# A minibinder at the surface of holo-[acyl-carrier-protein] synthase

The starting design is a helical minibinder of 77 residues that rests against holo-[acyl-carrier-protein] synthase from Heliobacteriaceae.

Target sequence: MDSMAVGCDIVEISRIREAAQRHPRFLRRVFSPAEIAECESRPNPWQSFAARFAAKEAVIKALPAGCSPALTEMEVLRDPAGKPQLFFTGAAAGLVEKSGWNGWSVSLSHDRDHAIATVIAWRTKREEAMRCDL

Starting binder sequence: SSEEYERIVDETIEVLNEIERVYGVPKKDVAKAIRKAENSNFTLEQLKEYKEQVEIFRDVLSIGPESAEEMMKRLIN

Structure prediction before any mutation:
């Protein structure tokens, strides 16, 4: 019985910066307004954007096949203690709920050139989450 | 102008064909996006916005492909 899923992704920071420079609407099509405001408040915003992009990719890897929330509806925001948290908004909230995953954790890291994100999802014991034998 | 409009349609189709060829997006979905570029009665400004959306999709695919299916659905609706 699988009660946990993991997703991981690595993103080249310069690719995020270059896409945003190439297309004026890139950031708004990928990130929520709250994410943009938070990232732009940082001394190196491109590291912050790249880490959140990696987190969104990692979330999708942890979800079942065919479950792909919109990028702007998977929000990665820091709590008052500075710890990254995942929030699902709009249609993505319903998609994630239907997937059966009801707990999420995210960790972010970067070096000069790359950002990485790791996401763990879990579910409390439920029949629909383990339909394979049922 | 009419010539500018048709040039932007052609350029959009070129990016969509690249998306199919390089990133393996299903041919039927790419065909729907091409028909949308050709047949939606866009204003010039709307067509430019659609081209930008297609180009952003290509950039997202090159950075990380996990959102491809959802983004493609948005292009063809």
């Amino acid at each position: 019985m699988d009660s946990m899923a993991v997703g991981c992704d690595i993103v080249e920071i310069s690719r995020i910066r270059e896409a945003a420079q190439r297309h004026p609407r890139f950031l708004r099509r990928v990130f929520s307004p709250a994410e943009i405001a938070e990232c732009e408040s940082r001394p190196n915003p491109w590291q912050s954007f790249a880490a959140r992009f990696a987190a969104k990719e990692a979330v999708i890897k942890a979800l079942p096949a065919g479950c792909s929330p919109a990028l702007t509806e998977m929000e990665v925001l820091r709590d008052p203690a500075g710890k990254p948290q995942l929030f699902f908004t709009g249609a993505a909230a319903g998609l994630v709920e239907k997937s059966g995953w009801n707990g999420w954790s995210v960790s972010l890291s970067h070096d000069r050139d790359h950002a990485i994100a790791t996401v763990i999802a879990w579910r409390t014991k439920r029949e629909e989450a383990m339909r394979c034998d049922l | 102008s009419s010539e500018e409009y048709e040039r932007i349609v052609d350029e959009t189709i070129e990016v969509l064909n690249e998306i199919e060829r390089v990133y393996g997006v299903p041919k039927k979905d790419v065909a729907k996006a091409i028909r949308k570029a050709e047949n939606s009665n866009f204003t010039l400004e709307q067509l430019k916005e659609y081209k930008e959306q297609v180009e952003i999709f290509r950039d997202v695919l090159s950075i990380g492909p996990e959102s491809a299916e959802e983004m493609m659905k948005r292009l063809i609706n």

Binder helix 3 lays acidic side chains near the target's R22, R25 and R29, and nonpolar ones against its F26 and F53. After a short loop, helix 4 runs past target E57, K61 and the loop around S68. All structures and binding effects described here are computed estimates, still in need of experimental testing. Each variant is compared with the baseline, the best design up to that point.

## The contact face of helix 3

Q53D in helix 3, with E69I in helix 4, renders the binder far more potent in prediction. The glutamine only leaned on target R29, whereas the aspartate forms a salt bridge with it, and the isoleucine settles against target S68. Either change could be responsible, and both enter the baseline.

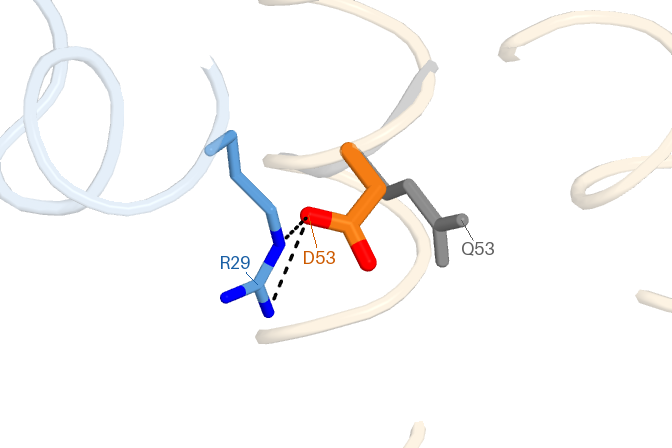
Q53D beside target R29, with the old side chain gray, the new one orange and target residues blue. In every panel, a dashed line is a polar contact in that particular model; a bond that most other predictions lack is treated as absent in the text.

For I63G in helix 3 and R74K in helix 4, predicted binding is much lower. Glycine gives up the isoleucine's packing against target V11, R15, I16 and F53, and the pose shifts. The lysine's new contacts with the target's S68 loop probably cannot repay that loss.

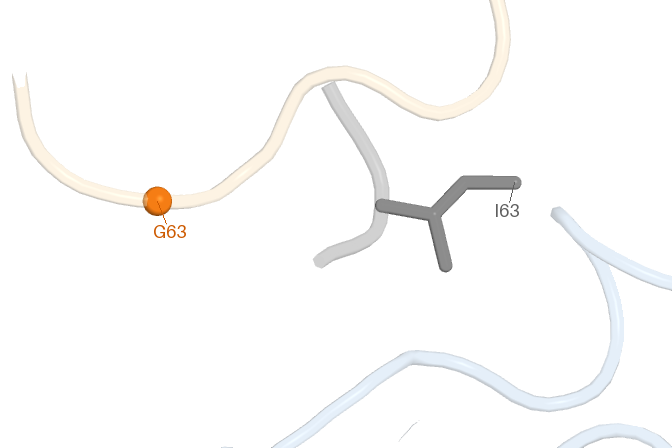
I63G, with the old binder laid onto the new pose and no target residue near enough to draw.

The next changes are E49A and I56T, both in helix 3, and the modelled hold is much looser. Alanine cannot form the salt bridge to target R29. Threonine, smaller and more polar than isoleucine, still meets target F26 and R29 but lets go of H23 and R25.

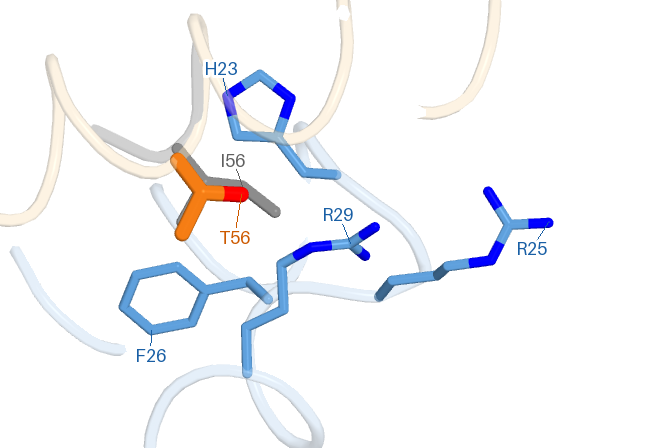
I56T with target H23, R25, F26 and R29.

V60I in helix 3, with E70K in helix 4, renders the binder far less potent in prediction. The isoleucine adds target V30 to the valine's contact with F53, but the lysine only grazes the target's S68 loop, where the glutamate sat closely. Weaker loop packing may outweigh the added contact.

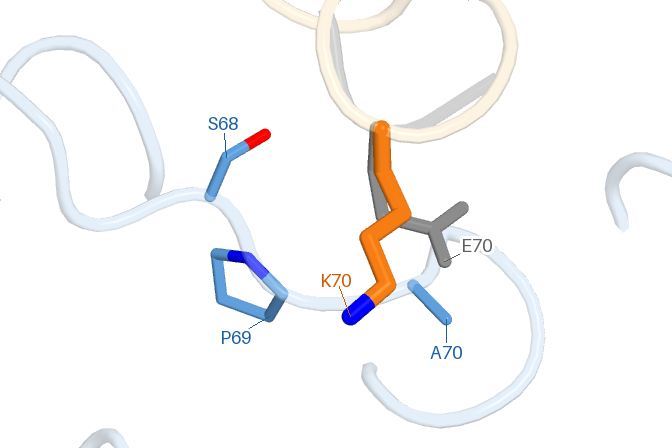
E70K beside target S68, P69 and A70.

## The connecting loop and its flanking helices

For G64H in the loop and I69N in helix 4, computed binding is much lower. Histidine gains a hydrogen bond to target D9, yet binder V60 loses target F53, and the asparagine nearly leaves target S68. A side chain at this turn may unsettle the neighbouring packing.

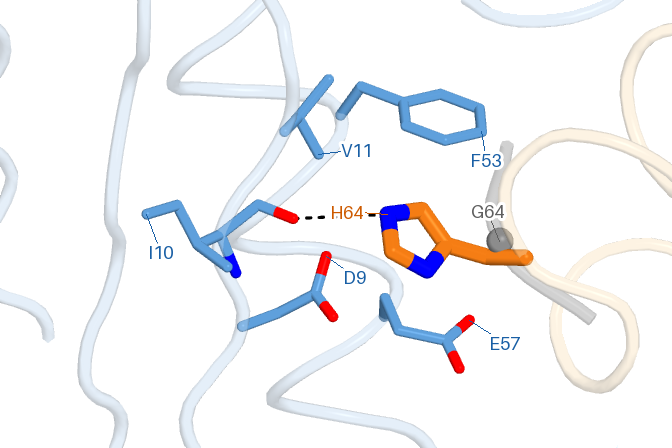
G64H among target D9, I10, V11, F53 and E57.

With E52K and E55R in helix 3, the predicted hold is far looser, and no reliable pose emerges. Both glutamates lay against target H23, and binder E52 also paired with target R25. Reversing their charges plausibly causes repulsion from this arginine-rich surface.

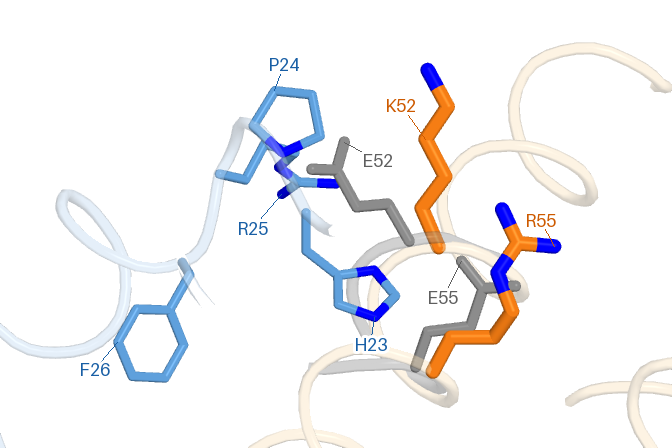
E52K and E55R with target H23, P24, R25 and F26.

I56L in helix 3, with K73Y in helix 4, is predicted to render the binder less potent. Leucine keeps most of the isoleucine's contacts but misses target R25, suggesting that shape matters as well as hydrophobicity. The tyrosine finds no stable partner, where the lysine had brushed target G66.

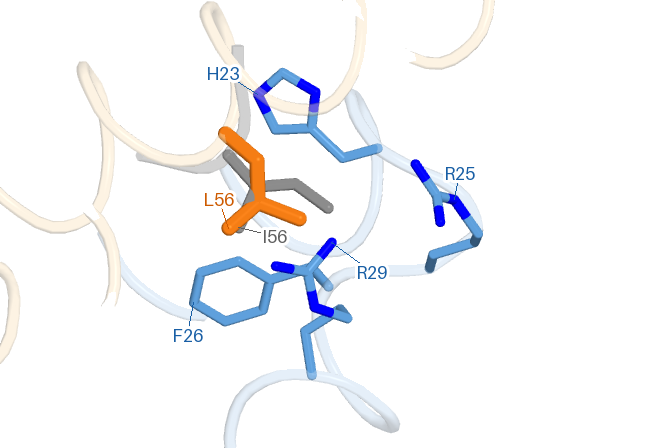
I56L with target H23, R25, F26 and R29.

For G64N in the loop and E70R in helix 4, modelled binding is much lower. Asparagine hydrogen-bonds to target D9, and arginine reaches the backbone of target I60, P64 and C67. Binder E66, however, loses target E57, so the new bonds may come at the expense of how helix 4 sits.

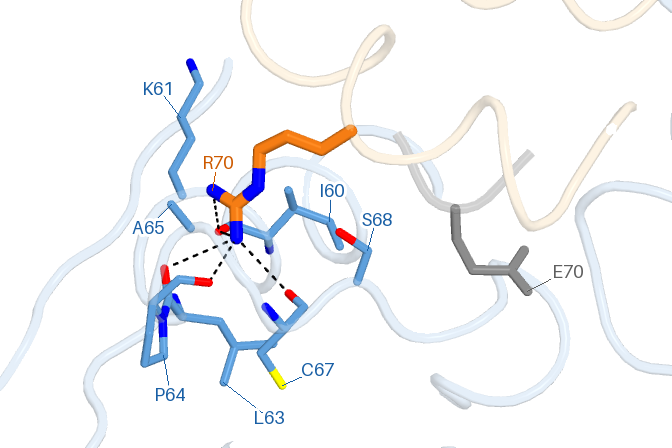
E70R near target I60, K61 and the stretch from L63 to S68, with the old binder laid onto the new pose.

Combining E49F in helix 3 with E70V in helix 4 loosens the predicted hold. Phenylalanine stays against target R25 but forfeits the salt bridge to R29. Valine exchanges target P69 for I60 and L71, while binder I69 and M71 lose their target contacts, which may account for the decline.

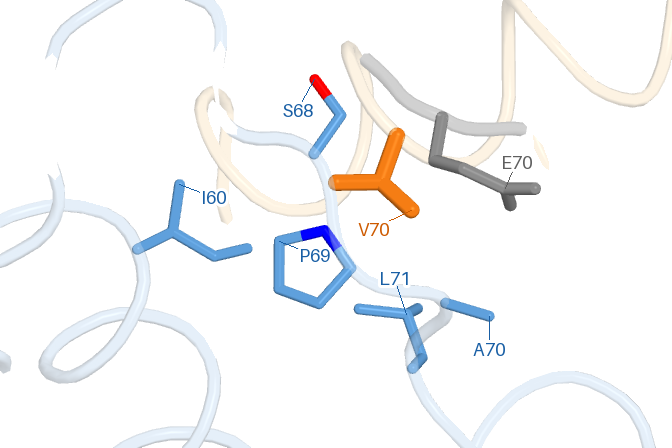
E70V with target I60, S68, P69, A70 and L71.

## The polar rim

E52M and E55L in helix 3 leave the binder's predicted potency about the same. Methionine lies against target R25 without the glutamate's salt bridge or hydrogen bond, and leucine keeps the contact with target H23. The earlier charge reversal therefore probably suffered more from added positive charge than from lost bonds.

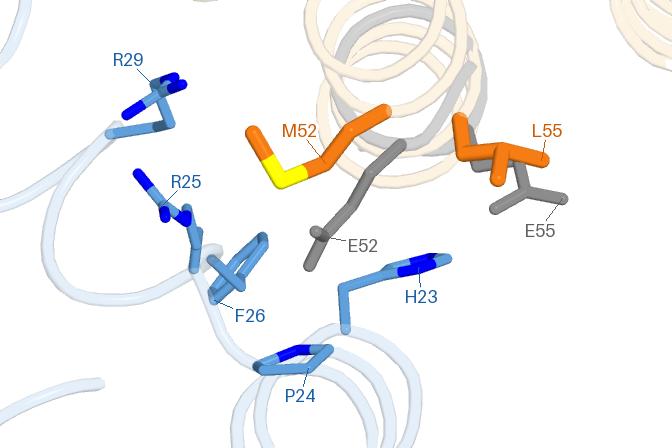
E52M and E55L with target H23, P24, R25, F26 and R29.

For E49Y in helix 3 and E70D in helix 4, computed binding is roughly steady. Tyrosine behaves like the earlier phenylalanine, resting on target R25 without the bridge to R29, which suggests that this bridge is dispensable. The shorter aspartate leaves target S68 but retains P69 and A70.

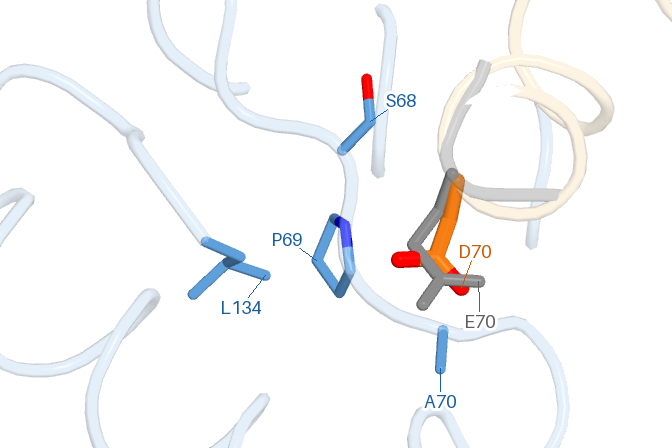
E70D with target S68, P69, A70 and L134.

When I56T in helix 3 accompanies E66H in helix 4, the modelled hold is much looser. Histidine preserves the glutamate's contacts and adds a hydrogen bond to target E57. Threonine again loses target H23 and R25, making it the likelier cause.

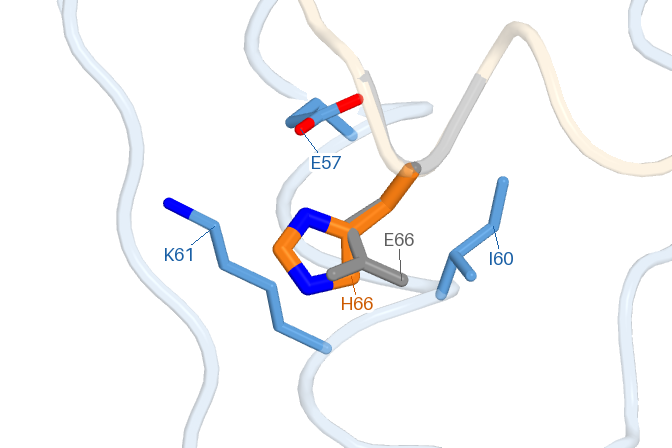
E66H with target E57, I60 and K61.

## Around the junction of helices 3 and 4

V60L in helix 3, with E70S in helix 4, is predicted to render the binder more potent. Leucine spans target F26 and F53, where valine reached only F53. Serine trades the glutamate's loop packing for a hydrogen bond to the backbone of target P69 and contact with target L71. Both may improve the fit, and both join the baseline.

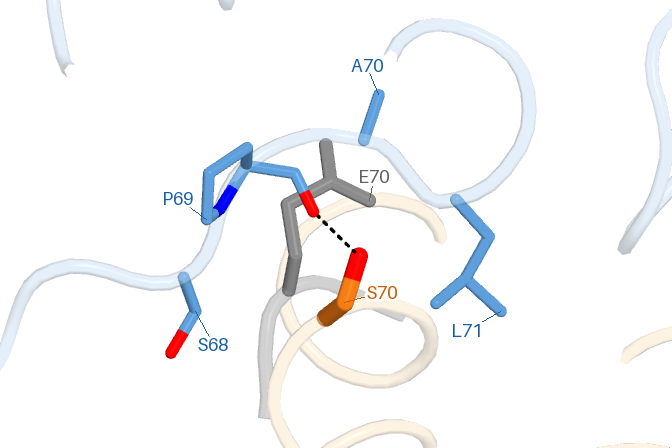
E70S beside target S68, P69, A70 and L71.

For E3P in helix 1 and E66R in helix 4, predicted binding is essentially steady. Position 3 has no lasting target contact before or after. Arginine keeps the backbone hydrogen bond to target E57 despite the like charge of target K61, so side-chain charge seems secondary here.

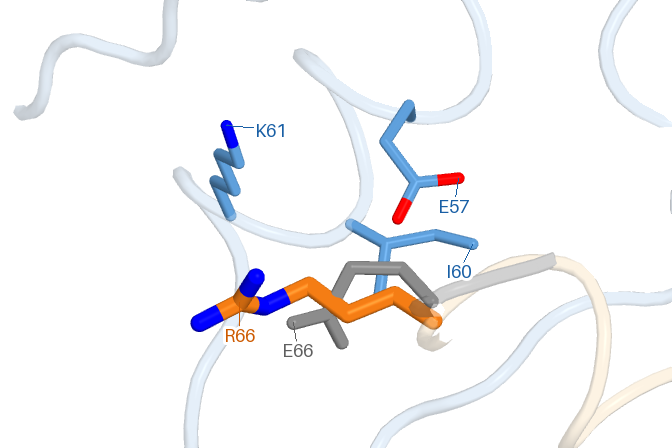
E66R with target E57, I60 and K61.

The changes D59R in helix 3 and G64N in the loop make the computed hold far looser. The aspartate formed a salt bridge with target R22 and a hydrogen bond with H23, whereas arginine loses both and faces R22 with like charge. Asparagine bonds to target E57 as binder E66 loses its backbone bond there, so either change could contribute.

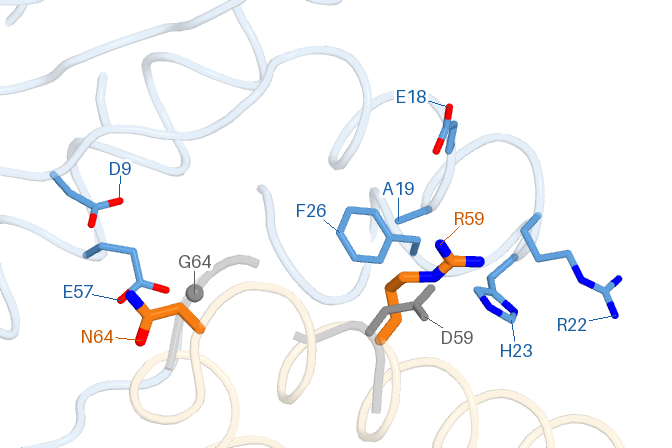
D59R and G64N with target D9, E18, A19, R22, H23, F26 and E57.

D59Q in helix 3, with M71L in helix 4, renders the binder less potent in prediction. Neutral glutamine hydrogen-bonds to target R22 but gives up the salt bridge and the bond to H23. Leucine loses the methionine's contact with target R29, and both losses may matter.

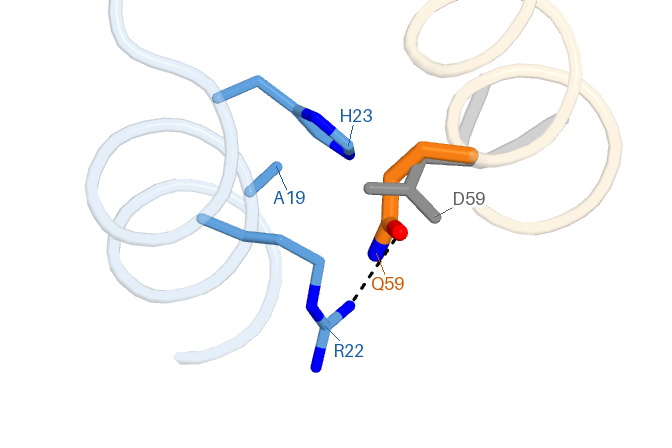
D59Q with target A19, R22 and H23.

## The interface as a whole

The best design carries Q53D, V60L, E69I and E70S. It is predicted to bind far better than the start, with a confidently modelled interface.

Final binder sequence: SSEEYERIVDETIEVLNEIERVYGVPKKDVAKAIRKAENSNFTLEQLKEYKEDVEIFRDLLSIGPESAISMMKRLIN

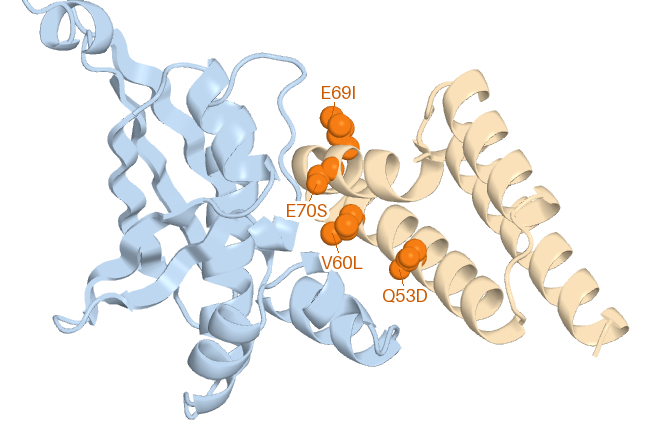
The final complex, with the target pale blue, the binder pale orange and side chains that differ from the start as orange spheres.

Because changes came in pairs, preferences at single positions remain inferences. The predictions favor a nonpolar core on binder helix 3, with I56 against the target's H23 to R29 stretch, L60 across target F26 and F53, and I63 against target R15 and F53. Around it they favor aspartates at binder 53 and 59, facing target R29 and R22. Glycine suits binder position 64, and a small polar residue suits position 70, beside the target loop. Binder positions 49, 52, 55 and 66 accept some substitutions.

The predictions argue against shrinking the core side chains, replacing the loop glycine, placing a long basic residue at binder 70, or turning the acids of helix 3 positive where they face the target's arginines.